Biochemist: The target is a winged helix-turn-helix domain-containing protein from Providencia: MTDLPTVQNLMDNIDYNEKESMILLSGNVVYNPLKRTLSREKNVVNLSENESCLLKLLLIKTNSKREVMYEIWEKRGTIVTESSYYKLVRQLRQSFKKVDSMKI

The starting binder is a nanobody, numbered sequentially rather than by an antibody scheme: QVQLVESGGGSVQAGGSLRLSCAASGSTSSIKVMAWFRQAPGKGREGVAVIGSGTYYFDAVKGRFTISQDNAKNTLYLQMNSLKPEDTAMYYCAASTSDIVPLNNGGLSSWAYWGQGTQVTVSS

Predicted complex (target, then binder):
Amino acid sequence: MTDLPTVQNLMDNIDYNEKESMILLSGNVVYNPLKRTLSREKNVVNLSENESCLLKLLLIKTNSKREVMYEIWEKRGTIVTESSYYKLVRQLRQSFKKVDSMKI
Amino acid sequence: QVQLVESGGGSVQAGGSLRLSCAASGSTSSIKVMAWFRQAPGKGREGVAVIGSGTYYFDAVKGRFTISQDNAKNTLYLQMNSLKPEDTAMYYCAASTSDIVPLNNGGLSSWAYWGQGTQVTVSS
Repeated sequence: MTDLPTVQNLMDNIDYNEKESMILLSGNVVYNPLKRTLSREKNVVNLSENESCLLKLLLIKTNSKREVMYEIWEKRGTIVTESSYYKLVRQLRQSFKKVDSMKI
Repeated sequence: QVQLVESGGGSVQAGGSLRLSCAASGSTSSIKVMAWFRQAPGKGREGVAVIGSGTYYFDAVKGRFTISQDNAKNTLYLQMNSLKPEDTAMYYCAASTSDIVPLNNGGLSSWAYWGQGTQVTVSS
């Protein structure tokens, strides 16, 4: 699966609102859903709309590949293959690696 | 059950320093993340600094404040240098048993443990 954290019980305890919620992930990486950014210290990485959407889904609950494909593409009328899913997951992983390794 | 008690607040002039402490007691081995938050009069509670596997500082305090813990993780510290009038607030210690936590506003109820706060007042 991804290296991204899954949110086991935070769904019931988080009053998630795109305007209000910055989220600490795995120690010192902060996700800002409004700006669609990951940040670590001075490093900031921009996420695509789909990367940010994927991250939000993963924070709410554990998702199957099929559920992700439905929520991101099929719900909006776009038919995609599993390669689109794997590409998106890889893009998000690369964004996390980038924020962790970037220098100012 | 974890209990958190802040201390070290007080009044200082701008440019001064204070060190806040947060004593944790009870089942402290379950704590994964600790943080300092603050709330100024008429404003929402906002993050200051977070410590877990690493540290995170909000922009308003970067370079001026340092968060740290003792080796047993029984005491959380906030060293506050170069204090400004806008740092005036009630400062709260918080702890979570999760390493994924919200850092502002509507998600703050997800933090399992909170102290009662210690007042910091910075006069010009």

How does it sit?

Structural biologist: All structures and binding outcomes here are computed, not measured. CDR3 runs along a target strand, with Asp99, Val101 and Leu103 making backbone-to-backbone hydrogen bonds to the target's Ser26, Leu24 and Met22, respectively. From CDR1, Val33 rests on target Leu24, and from CDR2, Tyr56 covers target Val30. This design is our first template.

Biochemist: Is this binder improved by Ile100→Leu + Asn104→His?

Structural biologist: Ile100 lies against target Pro5, Leu10 and Leu25, and Asn104 against target Ser21 and Met22. It appears not; predicted binding worsens. No reliable pose emerges. Either substitution could spoil the fit along the strand.

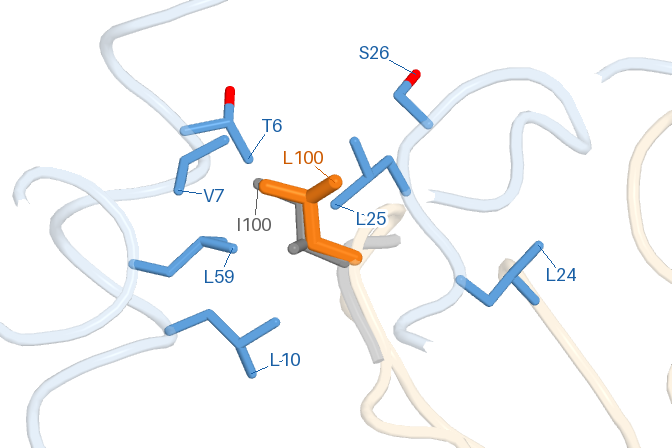
Ile100→Leu near target Leu10 and Leu25, with the old side chain gray, the new one orange and target residues blue. Throughout, dashed lines are the polar contacts of just the one model drawn; the discussion ignores those that don't recur across predictions.

Biochemist: Does binding get worse or better with Pro102→Phe?

Structural biologist: Pro102 only grazes target Met22 and Ile23. Probably worse, though the prediction leaves some doubt. The variant cannot be placed with confidence. Proline restricts the backbone, so it may hold its neighbours in position for strand pairing.

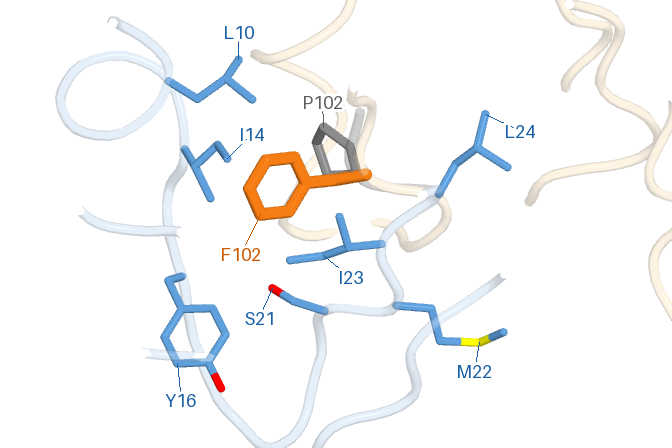
Pro102→Phe, overlaid on the template's pose, near target Met22 and Ile23.

Biochemist: How does binding shift, if at all, with Leu108→Gly?

Structural biologist: Leu108 has no lasting contact with the target. Predicted binding shifts upward, and this becomes the template. Glycine makes no steady contact either, but binder Gly54 gains a backbone hydrogen bond with target Gly27, and binder Asn105 meets target Glu18. Glycine may let CDR3 bend in a way that seats the nanobody better.

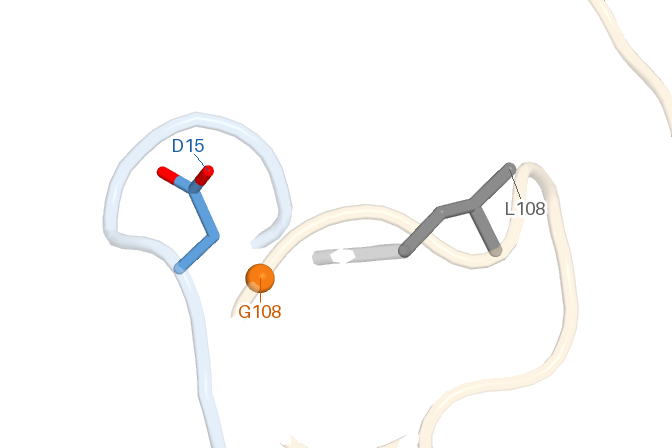
Leu108→Gly near target Asp15, with the earlier binder overlaid on the variant's pose.

Biochemist: Is the template improved by Asn104→Arg + Gly107→Arg?

Structural biologist: Asn104 sits against target Ser21 and bonds to it through its backbone, while Gly107 has no regular partner. It appears not; computed binding is far worse. There is no dependable pose to inspect, but two long, charged side chains may crowd or reshape the loop.

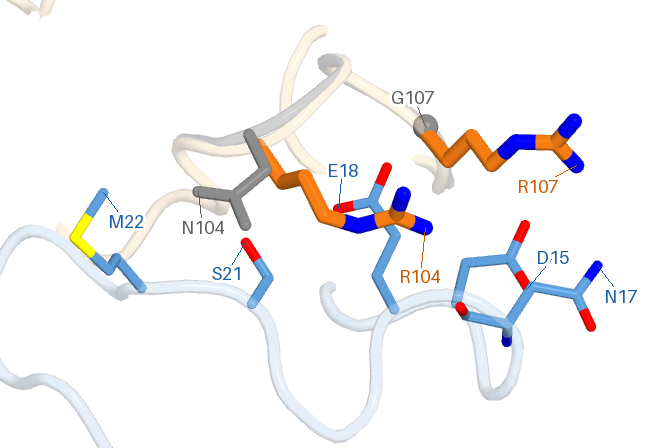
Asn104→Arg + Gly107→Arg, overlaid on the template's pose, near target Asp15, Glu18 and Ser21.

Biochemist: Is binding worse or better with Ile100→Trp + Asn105→Lys?

Structural biologist: Ile100 contacts target Leu10 and Leu25, and Asn105 contacts target Glu18. Far worse, by the prediction, with no convincing placement. Lysine might seem suited to a glutamate, but tryptophan could be too bulky for isoleucine's place. Their effects can't be separated.

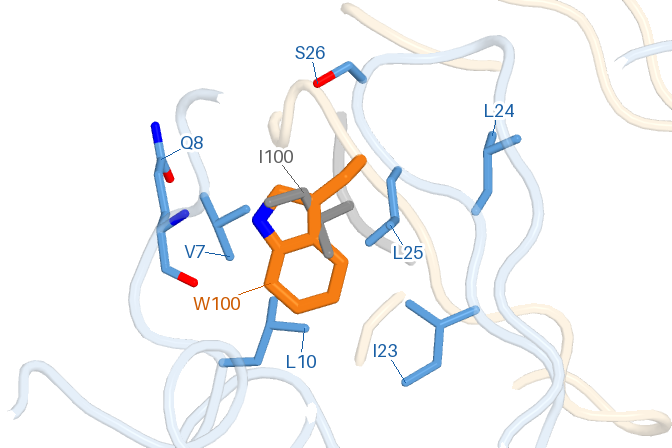
Ile100→Trp, overlaid on the template's pose, near target Leu10 and Leu25.

Biochemist: Which way does binding move with Asn104→Tyr + Gly108→Arg?

Structural biologist: Asn104 holds target Ser21, and Gly108 makes no steady contact. Modelled binding moves sharply downward, and the pose becomes uncertain. The ring may fit poorly at 104, or arginine may remove the freedom glycine provides.

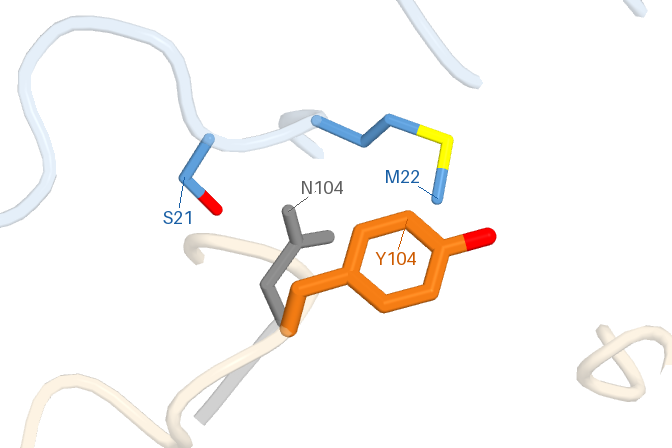
Asn104→Tyr, overlaid on the template's pose, beside target Ser21 and Met22.

Biochemist: Does Val50→Ile + Gly54→Pro improve the binder?

Structural biologist: Val50 brushes target Leu24, and Gly54 bonds to the backbone of target Gly27. It appears not; predicted binding worsens greatly, without a trustworthy pose. Proline lacks an amide hydrogen and could distort this CDR2 turn, although the larger isoleucine may contribute.

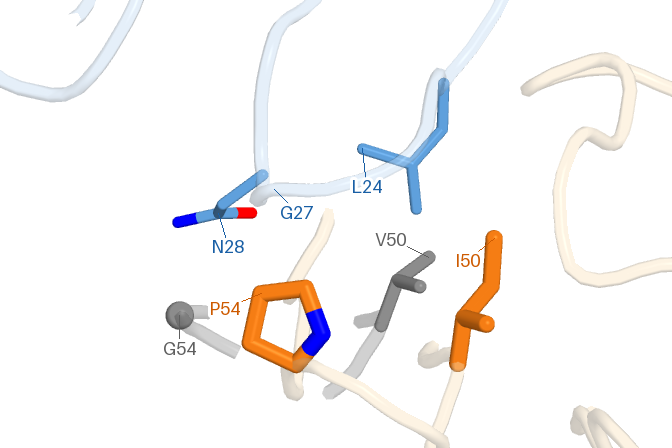
Val50→Ile + Gly54→Pro with target Leu24, Gly27 and Asn28.

Biochemist: Can you tell me whether Pro102→Trp makes binding worse or better?

Structural biologist: Pro102 now lightly touches target Asn13 and Ser21 through Ile23. Worse, the prediction says. Tryptophan reaches target Leu10, Glu18, Ser21 and Ile23, and hydrogen-bonds to the Glu18 backbone. However, binder Gly54 and Asp99 lose their backbone bonds to target Gly27 and Ser26. The added packing seems to cost backbone alignment.

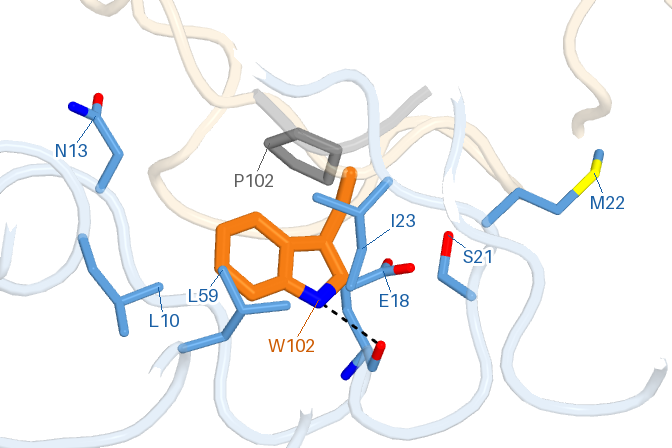
Pro102→Trp among target Leu10, Glu18, Ser21 and Ile23.

Biochemist: How does binding shift, if at all, with Val33→Gly + Gly106→Lys?

Structural biologist: Val33 leans on target Leu24, while Gly106 has no consistent contact. It shifts far downward in the prediction, and no clear pose remains. Removing valine plausibly uncovers a hydrophobic patch, and lysine may also disturb CDR3.

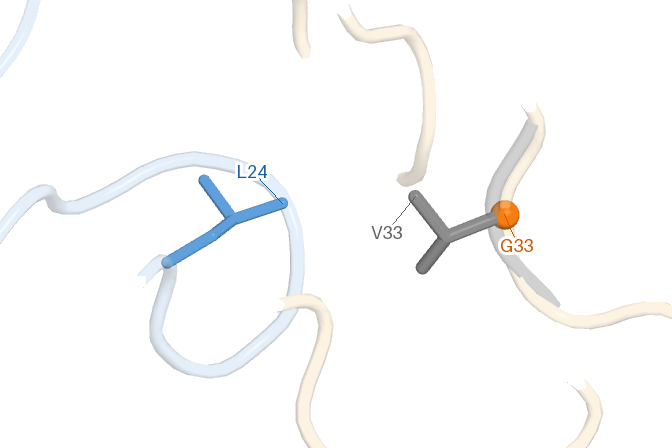
Val33→Gly, overlaid on the template's pose, beside target Leu24.

Biochemist: Is the binder improved by Ser53→Asn + Ser109→Arg?

Structural biologist: Ser53 skims target Ser26 through Asn28, and Ser109 skims target Asp12 and Asn13. It appears not; predicted binding is about the same, so the template stays. Asn53 rests on target Gly27, and the Arg109 backbone bonds to target Asp15. Such polar contacts may do little more than replace water.

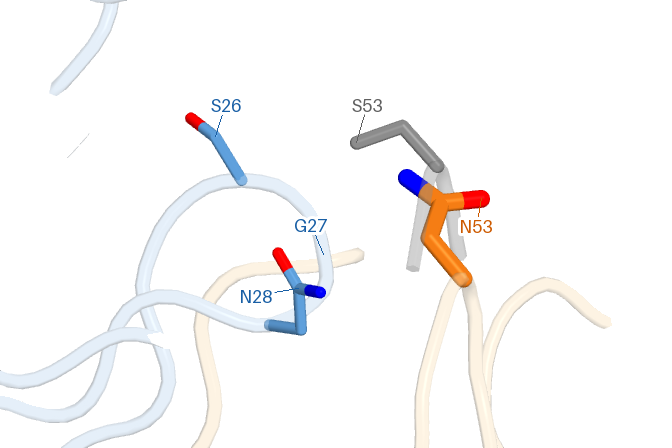
Ser53→Asn near target Ser26, Gly27 and Asn28.

Biochemist: Does binding get worse or better with Phe58→Ile?

Structural biologist: Phe58 presses against target Met22. Much worse, as modelled, and the binder has no assured placement. Isoleucine is also hydrophobic, so the ring's reach and flat face probably matter against methionine.

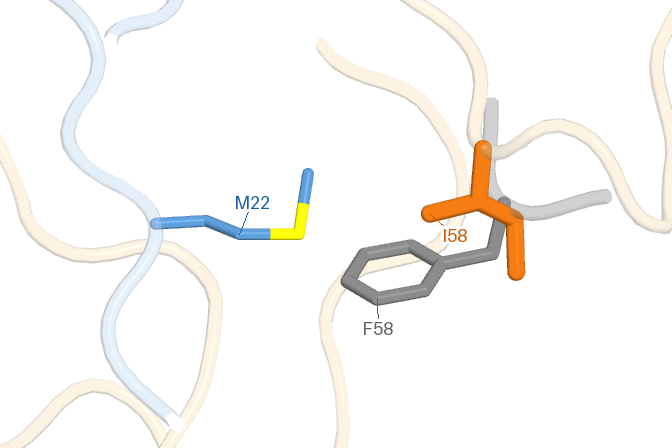
Phe58→Ile beside target Met22.

Biochemist: What shift, if any, comes with Asp99→Glu + Ser110→Gln?

Structural biologist: Asp99 lies against target Ser26 and makes backbone bonds with it and Gly27, while Ser110 just reaches target Asn13. Computed binding shifts upward, and both substitutions enter the template. Gln110 bonds to the backbone of target Asn13 and packs against Ile14. Glu99 only grazes target Leu24 through Ser26. Binder Gly54 and Leu103 lose bonds to target Gly27 and Ser21, and binder Phe58 leaves target Met22. Glutamine's reach may outweigh those losses, but neither substitution is tested alone.

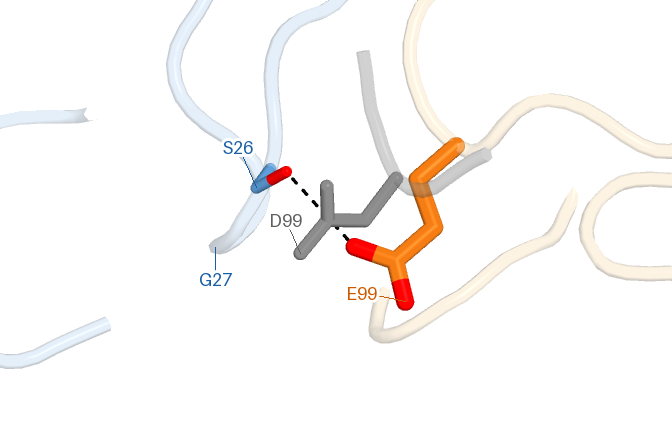
Asp99→Glu near target Ser26 and Gly27.

Biochemist: Is this template improved by Ser53→Thr + Gly54→Ser?

Structural biologist: Both old residues brush target Asn28, and Ser53 also brushes target Gly27. It appears not; predicted binding worsens. Ser54 gains a hydrogen bond to that asparagine, while Thr53 has no stable contact. Losing glycine's flexibility or adding threonine's branch may cost more than the bond returns.

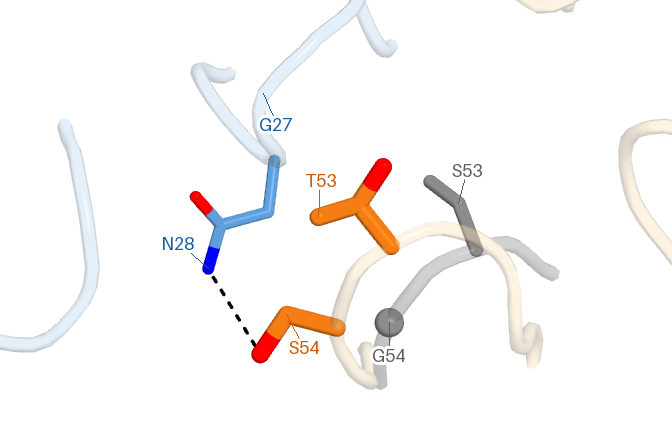
Ser53→Thr + Gly54→Ser with target Gly27 and Asn28.

Biochemist: Is binding worse or better with Val50→Glu + Leu103→Ile?

Structural biologist: Val50 now sits on target Leu24. Leu103 pairs with the backbone of target Met22 and nestles among Met22, Ile23, Leu24 and Val30. Far worse is the prediction, with no credible pose. Burying a charge beside leucine is likely costly, and isoleucine's different branching may also fit badly.

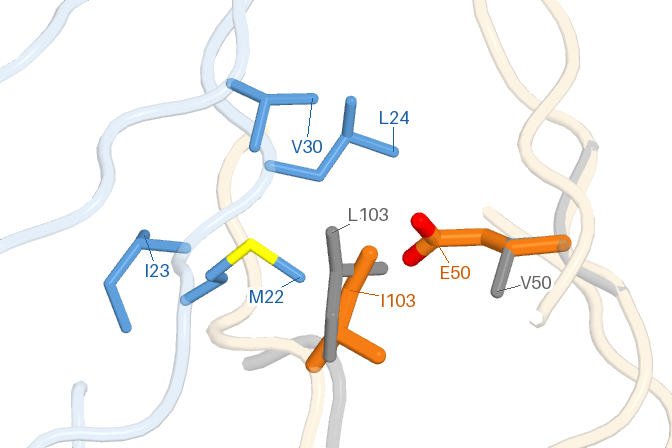
Val50→Glu + Leu103→Ile, overlaid on the template's pose, near target Met22, Leu24 and Val30.

Biochemist: How does binding respond to Pro102→Leu + Gln110→Ser?

Structural biologist: Pro102 skims target Ser21 through Ile23, and Gln110 holds target Asn13 and Ile14. Modelled binding falls steeply, and the pose moves. Leu102 only grazes target Met22, and Ser110 has no steady partner. Binder Asn104 gains contacts along target Glu20 through Met22, but binder Leu103 slips off target Ile23. Lost stiffness and lost reach could both contribute.

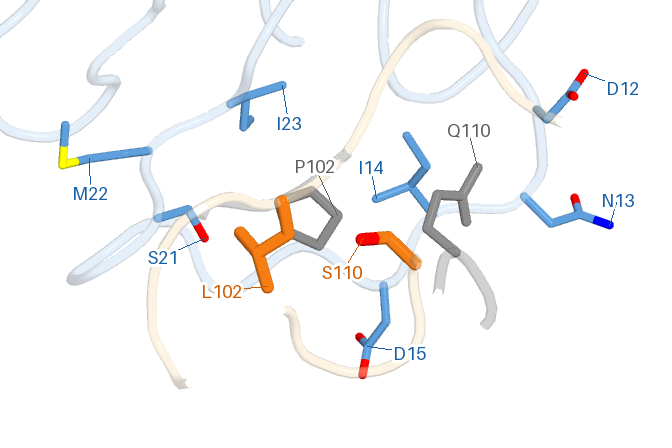
Pro102→Leu + Gln110→Ser near target Asn13, Ile14, Met22 and Ile23.

Biochemist: Does Glu99→Gln + Gly108→Ala improve the binder?

Structural biologist: Glu99 lightly touches target Leu24 through Ser26, and Gly108 now brushes target Asp15. It appears not; computed binding worsens. Gln99 bonds to target Ser26 and binder Asn104 settles on target Ser21, while Ala108 makes no lasting contact. These gains don't explain the decline. Even a methyl group at 108 may hinder the loop, or the charge at 99 may matter.

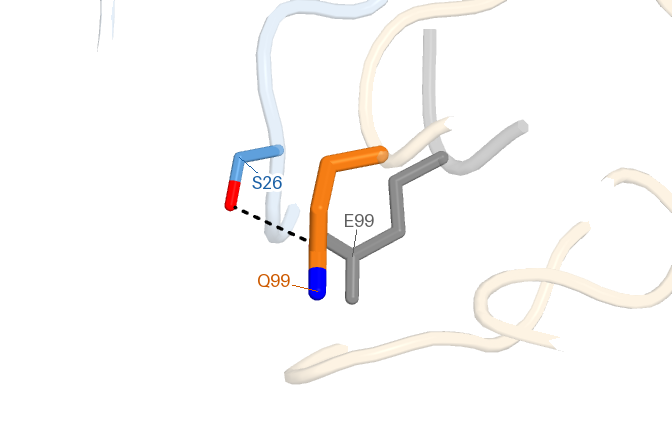
Glu99→Gln beside target Ser26.

Biochemist: Does binding get worse or better with Gly108→Gln alone?

Structural biologist: Gly108 has only that faint contact with target Asp15. Far worse, as predicted. Gln108 finds no steady partner and the pose shifts, although binder Asn104 gains packing and a hydrogen bond with target Ser21. Since leucine also fares worse than glycine here, this position probably governs the loop's shape.

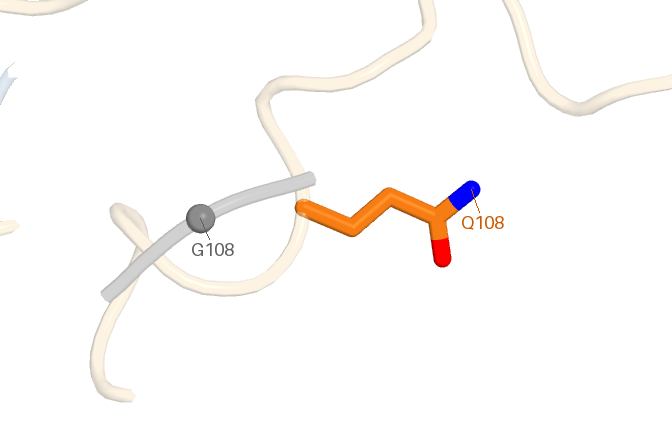
Gly108→Gln, with the template overlaid on the variant's pose and no target residue close enough to draw.

Biochemist: How does binding shift, if at all, with Ser109→Leu + Gln110→Arg?

Structural biologist: Both old residues hydrogen-bond to the backbone of target Asn13. Predicted binding shifts downward. Leu109 merely brushes target Asp15, and Arg110 skims target Leu10 through Asp12 and Ile14. Binder Asn104 gains a hold on target Ser21, which apparently cannot make up for the lost bonds.

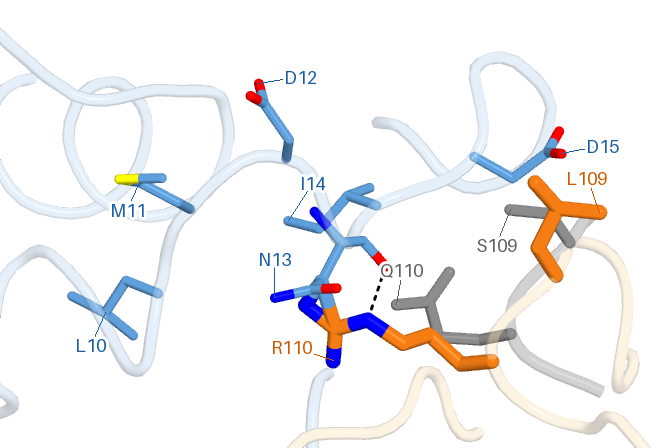
Ser109→Leu + Gln110→Arg along target Leu10 through Asp15.

Biochemist: Is the binder improved by Gly52→Ser + Tyr56→Phe?

Structural biologist: Gly52 has no regular contact, and Tyr56 covers target Val30. It appears so; predicted binding improves, and this becomes the template. Ser52 hydrogen-bonds to target Asn28, and Phe56 covers target Met22 as well as Val30. Binder Val33, Phe58 and Leu103 regain contacts with target Leu24, Met22 and Ser21, respectively. Serine may anchor CDR2 while the less polar ring suits the hydrophobic patch, though their shares are unknown.

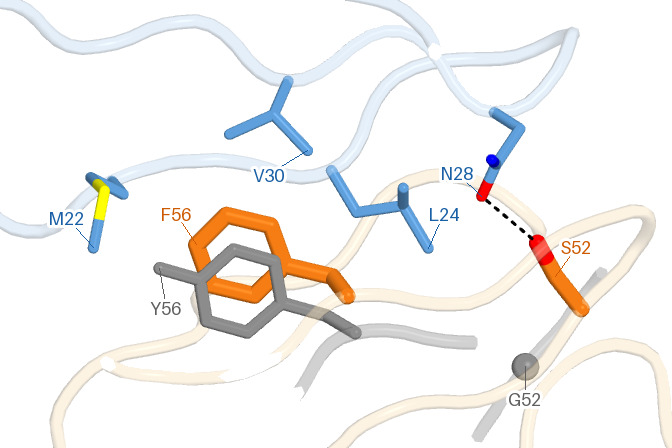
Gly52→Ser + Tyr56→Phe with target Met22, Leu24, Asn28 and Val30.

Biochemist: Which design is best overall?

Structural biologist: That one, carrying Gly52→Ser + Tyr56→Phe + Asp99→Glu + Leu108→Gly + Ser110→Gln. It is predicted to bind far better than the start, with moderate confidence in its interface. Its sequence is: QVQLVESGGGSVQAGGSLRLSCAASGSTSSIKVMAWFRQAPGKGREGVAVISSGTFYFDAVKGRFTISQDNAKNTLYLQMNSLKPEDTAMYYCAASTSEIVPLNNGGGSQWAYWGQGTQVTVSS

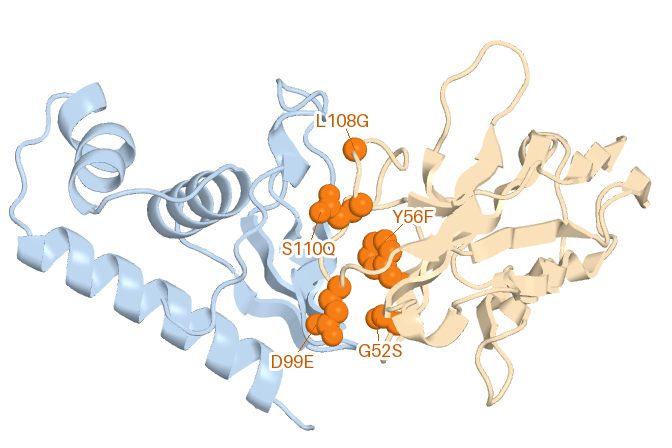
The whole final complex, with the target pale blue, the binder pale orange and side chains that differ from the start as orange spheres.

Biochemist: What does this target want from a binder?

Structural biologist: The predictions favor backbone pairing supported by hydrophobic cover. Binder Val101 and Leu103 pair with target Leu24 and Met22. Aliphatic side chains at binder 33, 100, 101 and 103 cover that strand, while phenylalanines at 56 and 58 meet target Met22, the former also reaching Val30. At the edges, the binder's polar Ser52, Glu99 and Asn104 bond to target Asn28, Ser26 and Ser21, respectively.

They also favor Pro102 and Gly108 in the binder, probably for loop shape. Gln110 is worth keeping, though its contacts are not among the final model's main ones. The clearest things to avoid are losing the ring at 58, replacing glycine at 108 and putting a bulky residue at 102. Paired substitutions add more tentative warnings against bulk at 100 or 104, charge at 50 and removing the side chain at 33. An extra contact is no guarantee of better predicted binding, especially when it disturbs the strand pairing.